Designing a minibinder against the strand edge of a pseudouridine synthase C

The target is ribosomal large subunit pseudouridine synthase C from Roseimaritima multifibrata, possibly only one domain of it. Structures and outcomes alike are computed: a model predicts each interface and scores it to estimate how binding changes, and nothing here is measured.

Target sequence: MTDSPLPILHEDPHFLVINKPAGLFSQAAKGILAVEPLLKQQLRNRDSLAKDPFLGLPHRLDQWTSGLLLVAKSKLALRQFGGQFQSRKVTKTYLALLSGTLAEGTHVWEDRLRKVEGQPRSEVVPFDSDEGQLAKLEIRRLAVENGLTLARIELFTGRMHQIRVQASRRGLPVAGDVTYCKNVPAEVSESDRGSRQGHALHAWELGFRHPKTAVPLQFSAEPPVDWNKKFGPLMQAWEKAT

Starting binder, 67 residues: MKPFFLRIRGDRNGNPFGEDFREQMRDNLRRFLRAARKGEITEEELEAYLDVLRMRLDNYERYRRRR

Folding the sequences together gives this model.
């Protein structure tokens, strides 16, 4: 249950950018906590509106992924942002805590991913397959401590669970990710996984052009404060290195 | 990277008008002027930048008055 307003980093007539907390879906079926309905209610109450305002999501974050989420306030802005995402003109970077040690340097990960029919997950398929869609990202290590890696990730594509799947494929699963951990069967119930608070993945930077003025904008959001408690030595090592 | 006109950074609580707001504004202006010196700013982009800057300052004034 969230009693606090969702943090709005920027708002104008055309869009807003929020810092999504982990644990909320971006969009979800009726009765499930999600950013879209919560934000509609928040804006309705704030602005004393008679009905819910229009909000559209040109992109989404996974339930347990925190950070920057772009929200359109009109259908026109939603279409304009959709064009930017489709044409790869949006820059997206993430912070991820990986189980294991990522080698130094910059790495490019390319795979073909497809959604698993009937399940909320994706899988890697052979690169020369007719199936699936290209998934590409760039990753580099920011810090390593006690068998964990803090990594910066730039996404070139936005496939379902892309970072989580590509990292797990390489033996570096995102910390706390029970869906793609090799030691947890895929049929483990959601209730068995709920006590772990999800995966440590944060949408750190988001760059795009203003939908009306074309001004290039970049937003950033600090990772959740509980990373400092749960992963203190690693986060401290990163702060000293920067 | 192309001219990167405006960066907007939230603090740990998501507040875009934290203690470093003035430094953020100075950094944004510095990046804009760097792009302008390289001849990378059109008149239309200048006007668009000023519009976004004005909205940021208006939002800051409203935020300050509510405190």
């Amino acid at each position: 249950m969230t009693d606090s307003p969702l943090p709005i980093l920027h708002e104008d007539p055309h869009f807003l950018v929020i810092n999504k907390p982990a644990g909320l879906f971006s969009q979800a079926a009726k009765g499930i906590l999600a950013v879209e309905p919560l934000l509609k209610q928040q804006l309705r109450n704030r602005d004393s509106l008679a009905k819910d305002p229009f909000l559209g999501l040109p992109h989404r974050l996974d339930q347990w992924t925190s950070g920057l989420l772009l929200v359109a306030k009109s259908k026109l802005a939603l279409r304009q942002f959709g064009g930017q995402f489709q044409s790869r003109k949006v820059t997206k970077t993430y912070l991820a805590l990986l189980s294991g040690t990522l080698a130094e340097g910059t790495h490019v990960w390319e795979d073909r991913l497809r959604k698993v029919e009937g399940q909320p997950r994706s899988e890697v398929v052979p690169f020369d397959s007719d199936e699936g869609q290209l998934a590409k990202l760039e990753i580099r290590r920011l810090a390593v401590e006690n068998g964990l890696t803090l990594a910066r990730i730039e996404l070139f594509t936005g496939r379902m669970h892309q970072i989580r799947v590509q990292a797990s494929r390489r033996g570096l699963p995102v910390a706390g990710d029970v869906t793609y951990c090799k030691n947890v069967p895929a049929e483990v119930s959601e209730s068995d996984r709920g006590s772990r608070q999800g995966h440590a993945l944060h949408a750190w930077e988001l760059g795009f052009r203003h939908p009306k003025t074309a001004v290039p904008l970049q937003f950033s959001a600090e990772p959740p404060v509980d990373w400092n408690k749960k992963f203190g030595p690693l986060m401290q090592a990163w702060e000293k290195a920067t | 990277m192309k001219p990167f006109f405006l960066r907007i950074r939230g603090d740990r609580n998501g507040n875009p008008f934290g203690e470093d707001f003035r430094e953020q504004m100075r950094d944004n202006l510095r990046r804009f002027l760097r792009a302008a010196r390289k001849g990378e700013i059109t008149e239309e982009e200048l006007e668009a930048y000023l519009d976004v800057l004005r909205m940021r300052l208006d939002n800051y004034e409203r935020y300050r008055r509510r405190r």

The site poses a mixed chemical problem. The target's strand from Val215 to Ala221 offers backbone hydrogen bonds along its edge, while its side chains alternate between greasy and polar: Pro216, Leu217 and Phe219 beside Gln218 and Ser220. Acidic residues, Glu11, Asp12, Glu222 and Glu239, lie around it, with His10 and His210 nearby. The starting binder answers with a strand of its own, residues 6 to 10, which pairs with the target's edge, and with a helix, its second, that covers the neighboring surface around Leu9, His10 and Thr213. In what follows, the template is the best design so far, and each mutant is compared with it.

1. If the binder takes on Arg12→Lys, its predicted engagement with the target will likely be preserved, so the template stays as it is. Residue 12 sits in the loop after the binder's strand. Arg12 lies against the target's Glu222 and Val225 and forms a salt bridge with Glu239. Lys12 keeps only light contact with Glu222 and Val225. The swap retains the positive charge in an acidic neighborhood, which may be why the lost contacts cost so little.

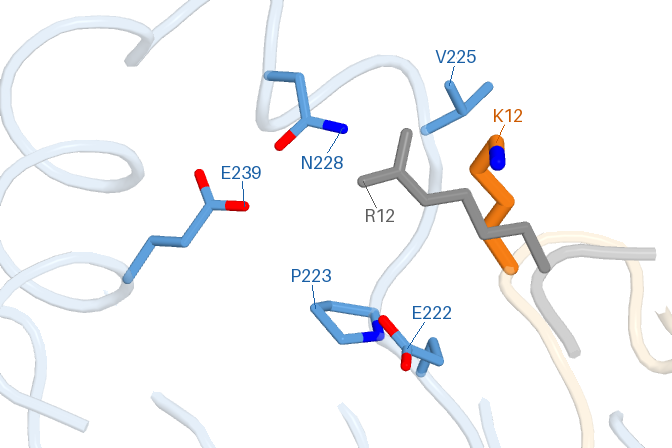
Close-up of Arg12→Lys near the target's Glu222, Val225 and Glu239, with the old side chain in gray, the new one in orange and the target's residues in blue. Only one of the repeated predictions is pictured each time, with dashes for its possible hydrogen bonds; the discussion ignores those that don't recur across predictions.

2. In terms of predicted binding, Arg9→His is an improvement over the template, and it is carried forward. Residue 9 is in the binder's strand. Arg9 only grazes the target's Ser220, whereas His9 hydrogen-bonds to Ser220 and Glu222 and rests against Glu222. The backbone of Gly10 also gains a hydrogen bond with the backbone of Glu222, though Arg12 loses its salt bridge to Glu239. A compact polar side chain probably suits this polar pair better than a long one.

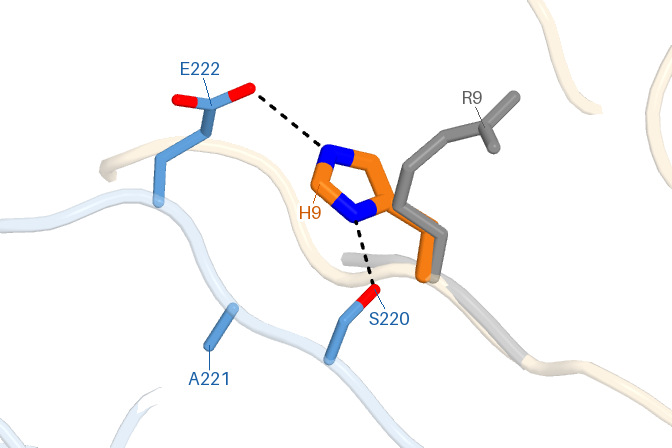
Close-up of Arg9→His beside the target's Ser220, Ala221 and Glu222.

3. The double swap Phe4→Gln with Arg7→Ser weakens predicted binding severely, and the template stands. Phe4, in the loop before the strand, has no lasting contact with the target. Arg7, on the strand, hydrogen-bonds to the target's Gln218. Neither new side chain is placed clearly enough to read its contacts. Serine is much shorter than arginine and uncharged, so a lost reach toward Gln218 may contribute, but the two swaps cannot be separated.

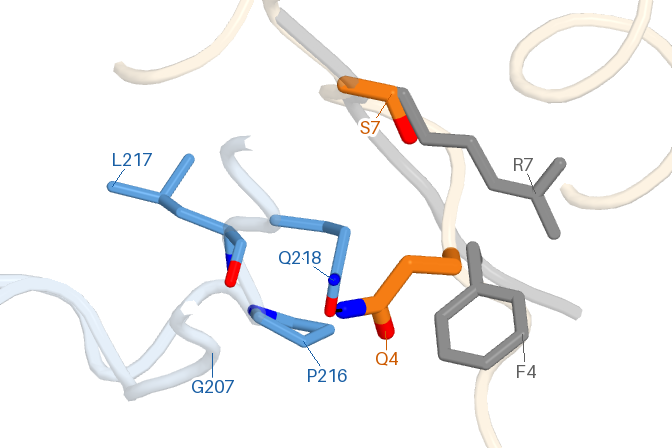
Close-up of Phe4→Gln and Arg7→Ser near the target's Pro216, Leu217 and Gln218.

4. If the binder takes on Arg22→Leu, its predicted engagement with the target will likely be badly impaired, and the swap is dropped. Residue 22 is in the binder's first helix, away from the interface, and Arg22 makes no steady contact with the target. The position of Leu22 is not predicted reliably. The contacts therefore do not explain the loss. What the mutant does show is that a residue outside the interface can still matter to the prediction.

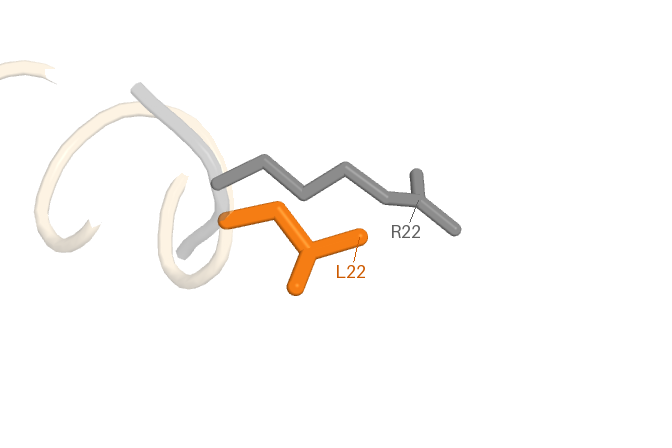
Close-up of Arg22→Leu, where no target residue is close enough to be drawn.

5. In terms of predicted binding, Arg56→Asp is a large step backward from the template, which remains unchanged. Residue 56 is on the binder's second helix. The Arg56 side chain hydrogen-bonds to the backbone of the target's Leu9 and lies along His10. The model gives no dependable placement for Asp56. The swap replaces a long positive side chain with a short negative one, so both the reach and the charge behind the old contacts are probably lost.

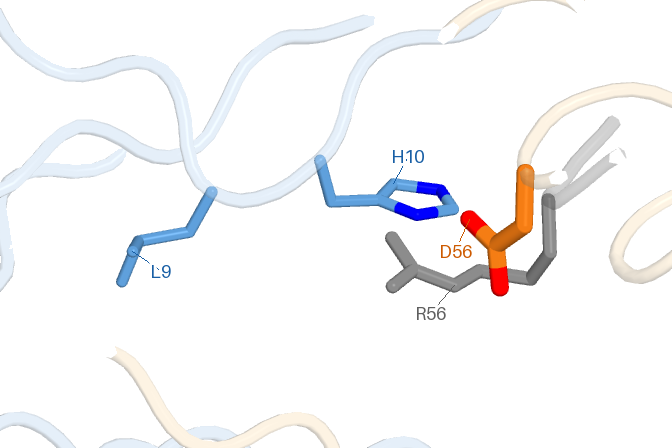
Close-up of Arg56→Asp beside the target's Leu9 and His10.

6. The pair Arg7→Lys with Ala48→Val weakens predicted binding, and neither swap is kept. On the strand, Arg7 hydrogen-bonds to the target's Gln218; on the second helix, Ala48 sits against Thr213. The new contacts of Lys7 and Val48 are too uncertain to interpret. Lysine preserves the charge at position 7, while valine adds bulk at position 48, so crowding on the helix is one possible reason. This mutant alone cannot say which swap does the harm.

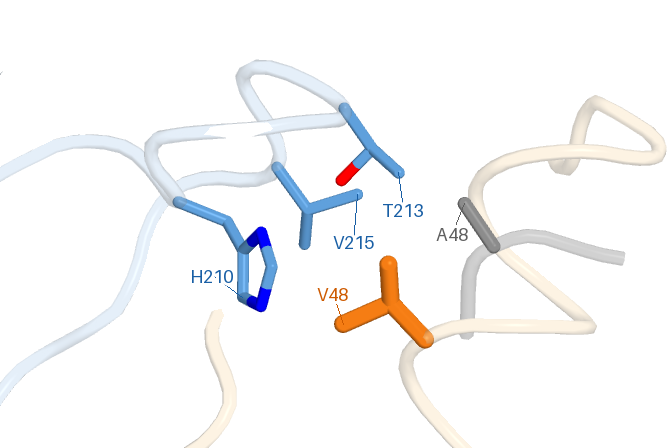
Close-up of Ala48→Val near the target's His210, Thr213 and Val215.

7. If the binder takes on Ala48→Thr, its predicted engagement with the target will likely be impaired, so alanine stays in the template. This swap stands alone. Ala48 touches the target's Thr213, and Thr48 touches both Thr213 and Val215, which is a local gain. Elsewhere, Gly10 loses its backbone hydrogen bond with Glu222, and Asn59 and Arg62 lose their contacts with Glu11. The larger side chain may disturb the fit around it, despite its own extra contact.

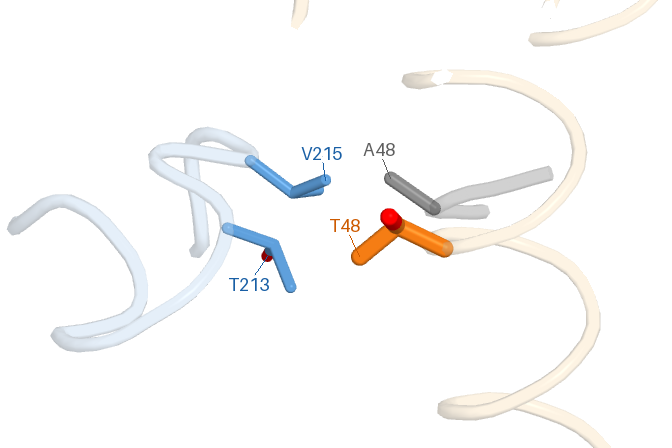
Close-up of Ala48→Thr beside the target's Thr213 and Val215.

8. In terms of predicted binding, Phe5→Val together with Ile8→Val is an improvement over the template, and both swaps are carried forward. Phe5, in the loop before the strand, touches the target's Pro216; Val5 reaches Pro216, Leu217 and Gln218. Val8 keeps the strand's backbone hydrogen bonds with Gln218 and Ser220 and its contact with Phe219, but gives up His10. On the helix, Val52 now meets His210 and Thr213, and Met55 exchanges Pro13 for His210. Arg7 loses its hydrogen bond to Gln218. Smaller greasy side chains may let the helix sit better, though the credit cannot be divided between the swaps.

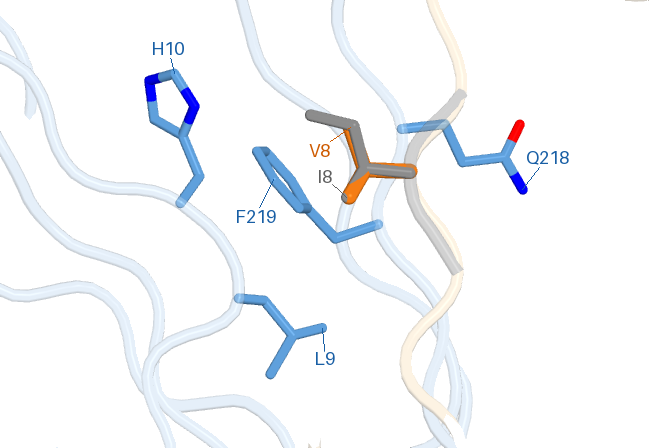
Close-up of Ile8→Val near the target's His10, Gln218 and Phe219.

9. The pair Arg7→Gln with Val8→Leu weakens predicted binding sharply, and the template keeps both original residues. At the swapped positions little changes: residue 7 still only brushes the target's Gln218, and residue 8 keeps its backbone hydrogen bonds and its contact with Phe219. The losses lie elsewhere, in Leu6's backbone hydrogen bond with Pro216, His9's hydrogen bond to Glu222 and Val52's contact with His210. New contacts from Pro16 to Ile8, and from Glu45 and Ala48 to Val215, do not compensate. Leucine's extra bulk may be one cause, but glutamine cannot be excluded.

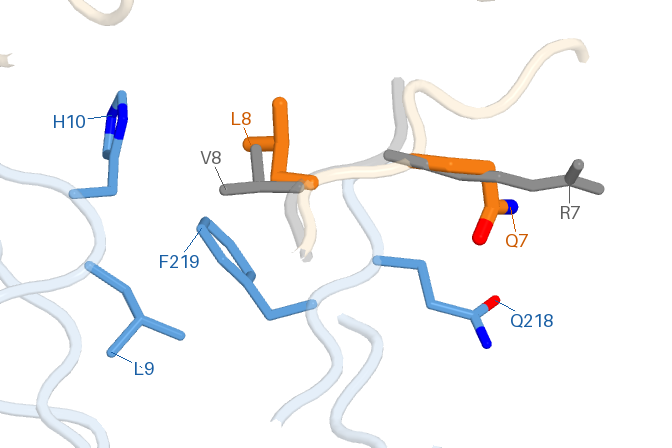
Close-up of Val8→Leu and Arg7→Gln near the target's His10, Gln218 and Phe219.

10. If the binder takes on Phe4→Leu and Ala48→Leu, its predicted engagement with the target will likely be greatly impaired, and both are rejected. Residue 4 makes the same slight contact with the target's Pro216 before and after, and residue 48 still sits against Thr213. Around them, Val52 loses His210 and Thr213, and Gly10 loses its backbone hydrogen bond with Glu222. Tyr49 gains Val215 and Pro216, and Pro16 gains the target's Ile8. Leucine is far larger than alanine, so crowding at position 48 is plausible, though not isolated here.

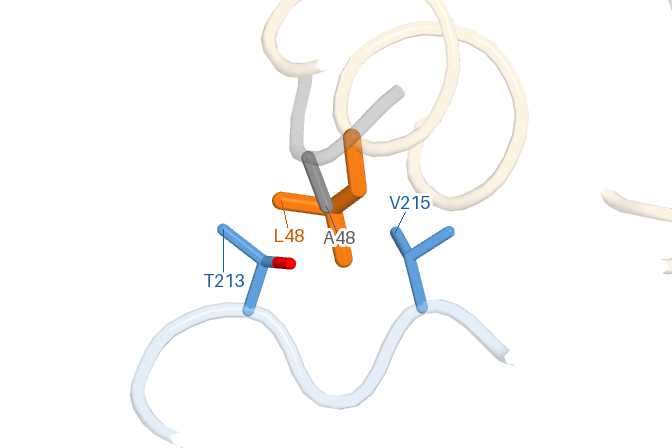
Close-up of Ala48→Leu beside the target's Thr213 and Val215.

11. In terms of predicted binding, Arg7→Glu with Val8→Phe is a step backward from the template, which is retained. Both swaps are on the strand, and their own contacts hardly change: residue 7 stays at the margin of the target's Gln218, while residue 8 keeps Phe219 and its backbone hydrogen bonds. Next door, His9 loses its hydrogen bonds to Ser220 and Glu222, keeping only looser contact with Ser220. Pro3 gains Pro216, and Tyr49 gains Val215. The bulky phenylalanine may push its neighbor out of place, but the reversed charge at position 7 arrives with it.

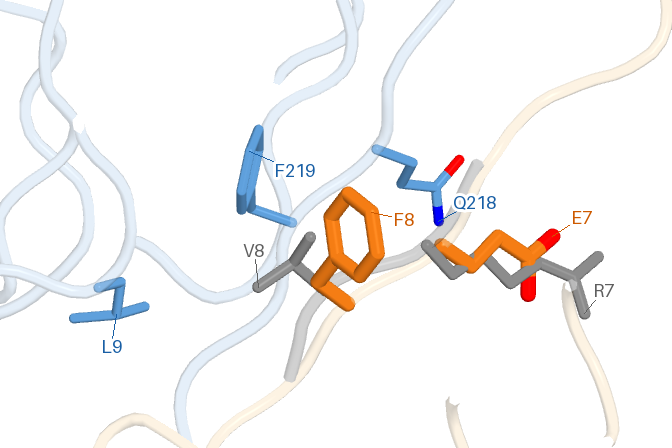
Close-up of Val8→Phe and Arg7→Glu near the target's Leu9, Gln218 and Phe219.

12. Arg12→Lys, tried again on the updated template, improves predicted binding and is carried forward. Here Arg12 touches the target's Glu222 and Val225 and hydrogen-bonds to Asn228, while Lys12 keeps only Glu222. The listed contacts shrink, so they do not explain the gain. The same swap makes no real difference in the earlier template, which shows that its predicted value depends on the residues around it.

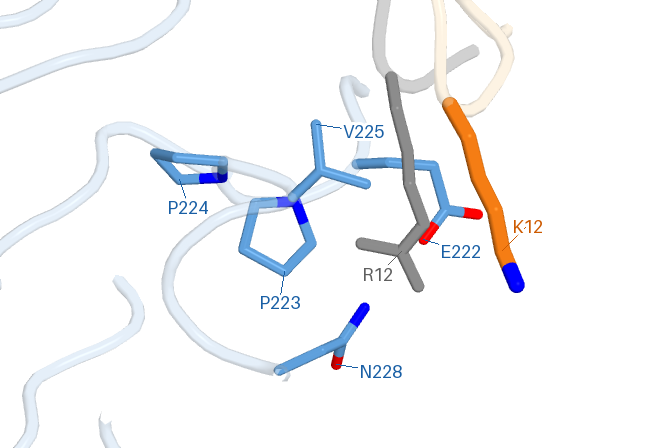
Close-up of Arg12→Lys near the target's Glu222, Val225 and Asn228.

13. If the binder takes on Lys12→Arg and Ala48→Gln, its predicted engagement with the target will likely be severely impaired, and the template keeps Lys12 and Ala48. Arg12 regains the target's Val225 beside Glu222, and the Gln48 side chain adds a hydrogen bond to the backbone of Thr213. Even so, Arg56 loses its hydrogen bond to His10. The first swap simply undoes the previous gain, so some loss is expected from it alone. Gln48's larger size may add to the damage, but its share is not isolated.

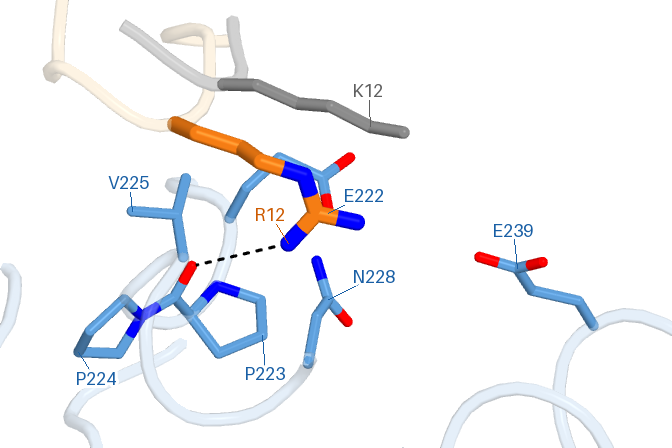
Close-up of Lys12→Arg near the target's Glu222, Val225, Asn228 and Glu239.

14. In terms of predicted binding, Arg56→Lys is a large step backward from the template, so arginine remains. The Arg56 side chain hydrogen-bonds both to the backbone of the target's Leu9 and to His10. The contacts of Lys56 cannot be read with confidence. Because lysine is also long and positive, charge alone does not seem to be enough at this position. Arginine's greater capacity for hydrogen bonding is the likelier reason.

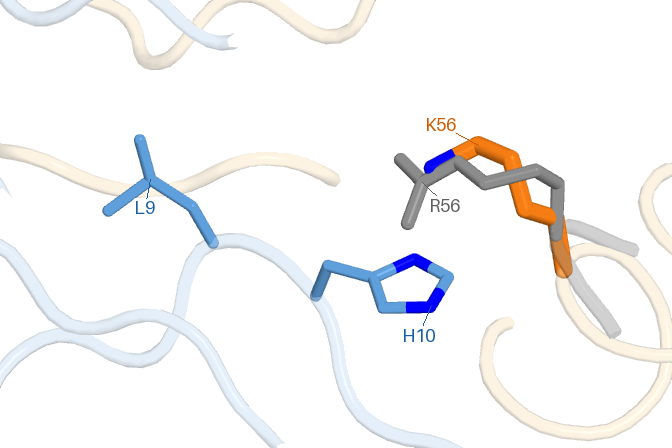
Close-up of Arg56→Lys beside the target's Leu9 and His10.

15. The pair Arg7→Gln with Val8→Ile weakens predicted binding by a wide margin, and neither is adopted. Gln7 lies more fully against the target's Gln218 than Arg7 does, and Ile8 keeps Val8's backbone hydrogen bonds and its contact with Phe219. Meanwhile Leu6 loses its backbone hydrogen bond with Pro216, and His9 loses its contacts with Glu222; Val52 gains Leu217. Isoleucine is only slightly larger than valine, so the missing positive charge at position 7 may matter too. The pair leaves that open.

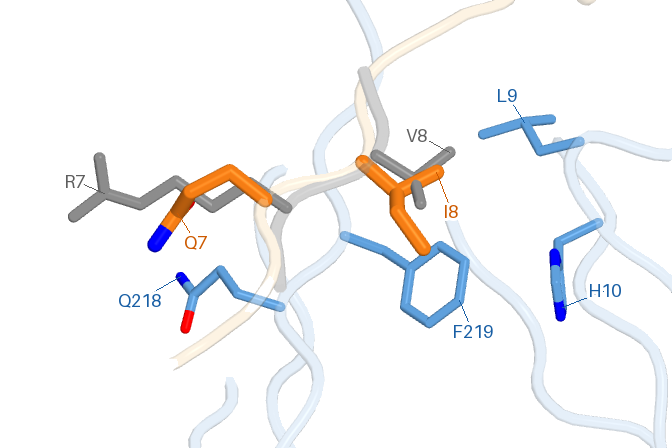
Close-up of Val8→Ile and Arg7→Gln near the target's His10, Gln218 and Phe219.

16. If the binder takes on Leu6→His, its predicted engagement with the target will likely be impaired, and leucine is kept. Residue 6 opens the binder's strand. Before and after, its backbone hydrogen-bonds with the target's Pro216 and Gln218, and its side chain rests on Leu217. The contact list is therefore no guide to the loss. A likely reason is polarity: histidine is a poorer partner than leucine for a greasy residue.

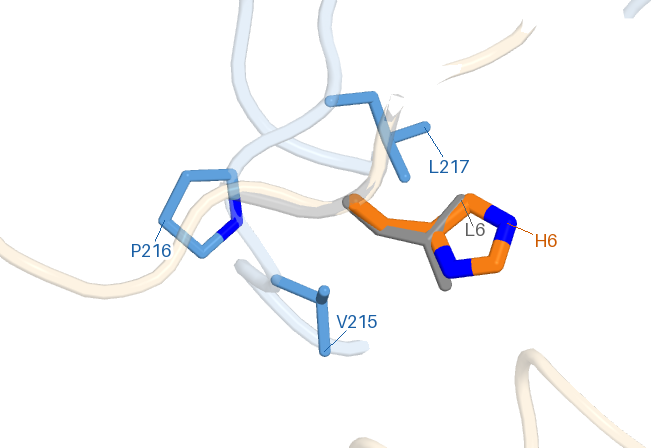
Close-up of Leu6→His near the target's Val215, Pro216 and Leu217.

17. In terms of predicted binding, His9→Tyr with Asp51→Glu is a large step backward from the template, which does not change. His9 hydrogen-bonds to the target's Ser220 and Glu222, but Tyr9 merely skims Ser220. On the helix, Glu51 gains a salt bridge with Lys212 and firmer contact with Thr213. Gly10 loses its backbone hydrogen bond with Ser220, and Arg62 its salt bridge with Glu11. Tyrosine is probably too bulky to replace histidine's polar contacts, although the pair does not prove it.

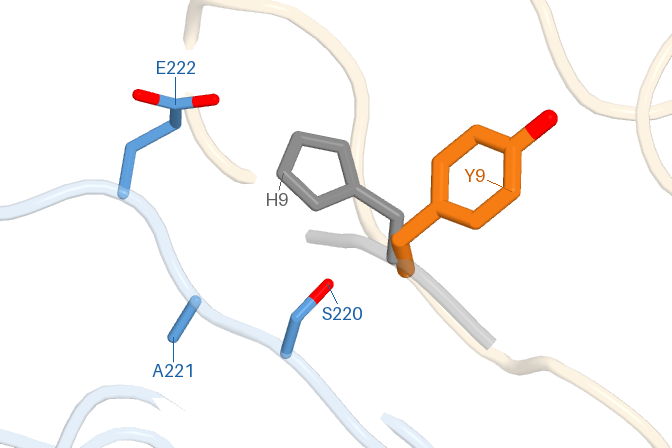
Close-up of His9→Tyr beside the target's Ser220, Ala221 and Glu222.

18. The pair Gly10→Ala with Arg62→Ala improves predicted binding, and both swaps enter the template. On the strand, Ala10 keeps the backbone hydrogen bond with the target's Ser220, adds one with Glu222, and touches Leu9 and Ala221. On the helix, Arg62 has a salt bridge with Glu11 but also sits near the like-charged Arg46; Ala62 has no steady contact. Lys2 gains Pro216 and Lys12 gains a salt bridge with Glu239, while Asn59 loses some contact with Glu11. Alanine's small nonpolar side chain may help at position 10, but neither swap can claim the gain alone.

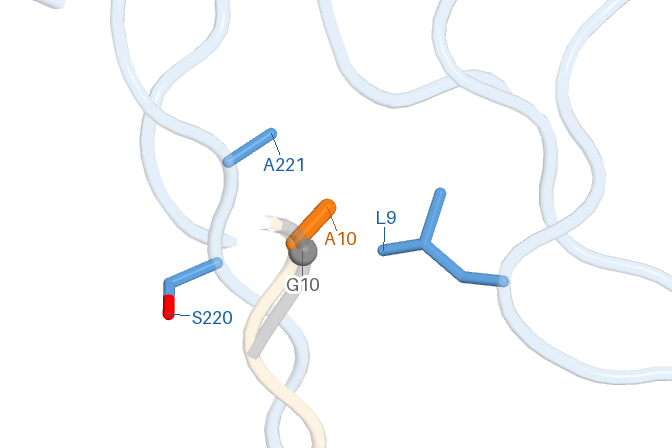
Close-up of Gly10→Ala near the target's Leu9, Ser220 and Ala221.

The best design overall is this last template. It carries Phe5→Val, Ile8→Val, Arg9→His, Gly10→Ala, Arg12→Lys and Arg62→Ala, and it is predicted, with a confident interface, to bind far better than the starting binder.

Final binder: MKPFVLRVHADKNGNPFGEDFREQMRDNLRRFLRAARKGEITEEELEAYLDVLRMRLDNYEAYRRRR

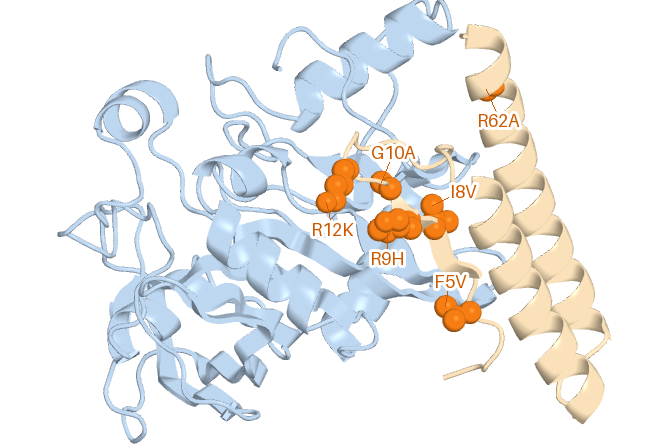
The whole final complex, with the target in pale blue, the binder in pale orange and the side chains that differ from the start as orange spheres.

What this target wants, as far as the predictions show, is a binder strand that pairs cleanly with residues 216 to 222 and a helix that sits close without crowding. On the strand, the predictions favor leucine at position 6 against the target's Leu217, and valine at position 8 near Phe219. Larger side chains at position 8 do worse, though always alongside a swap at position 7. Valine at position 5 is favored only as part of a pair. Position 9 wants a compact polar side chain, and histidine suits Ser220 and Glu222. Alanine at position 10 looks promising but is not isolated.

Arginine is the safest choice at position 7, since every replacement does worse, always in company. Position 12 wants a positive charge near Glu222 and Glu239, with lysine favored in the later template. On the helix, position 56 needs arginine itself: aspartate and lysine, each tried alone, both fail badly in the predictions. Position 48 should stay small; threonine alone does worse, and the other larger side chains do so in pairs. Avoid trading Arg22 for leucine, even though it lies outside the interface. Above all, do not judge a swap by its own new contacts, because several mutants gain contacts locally and are still predicted to bind less well.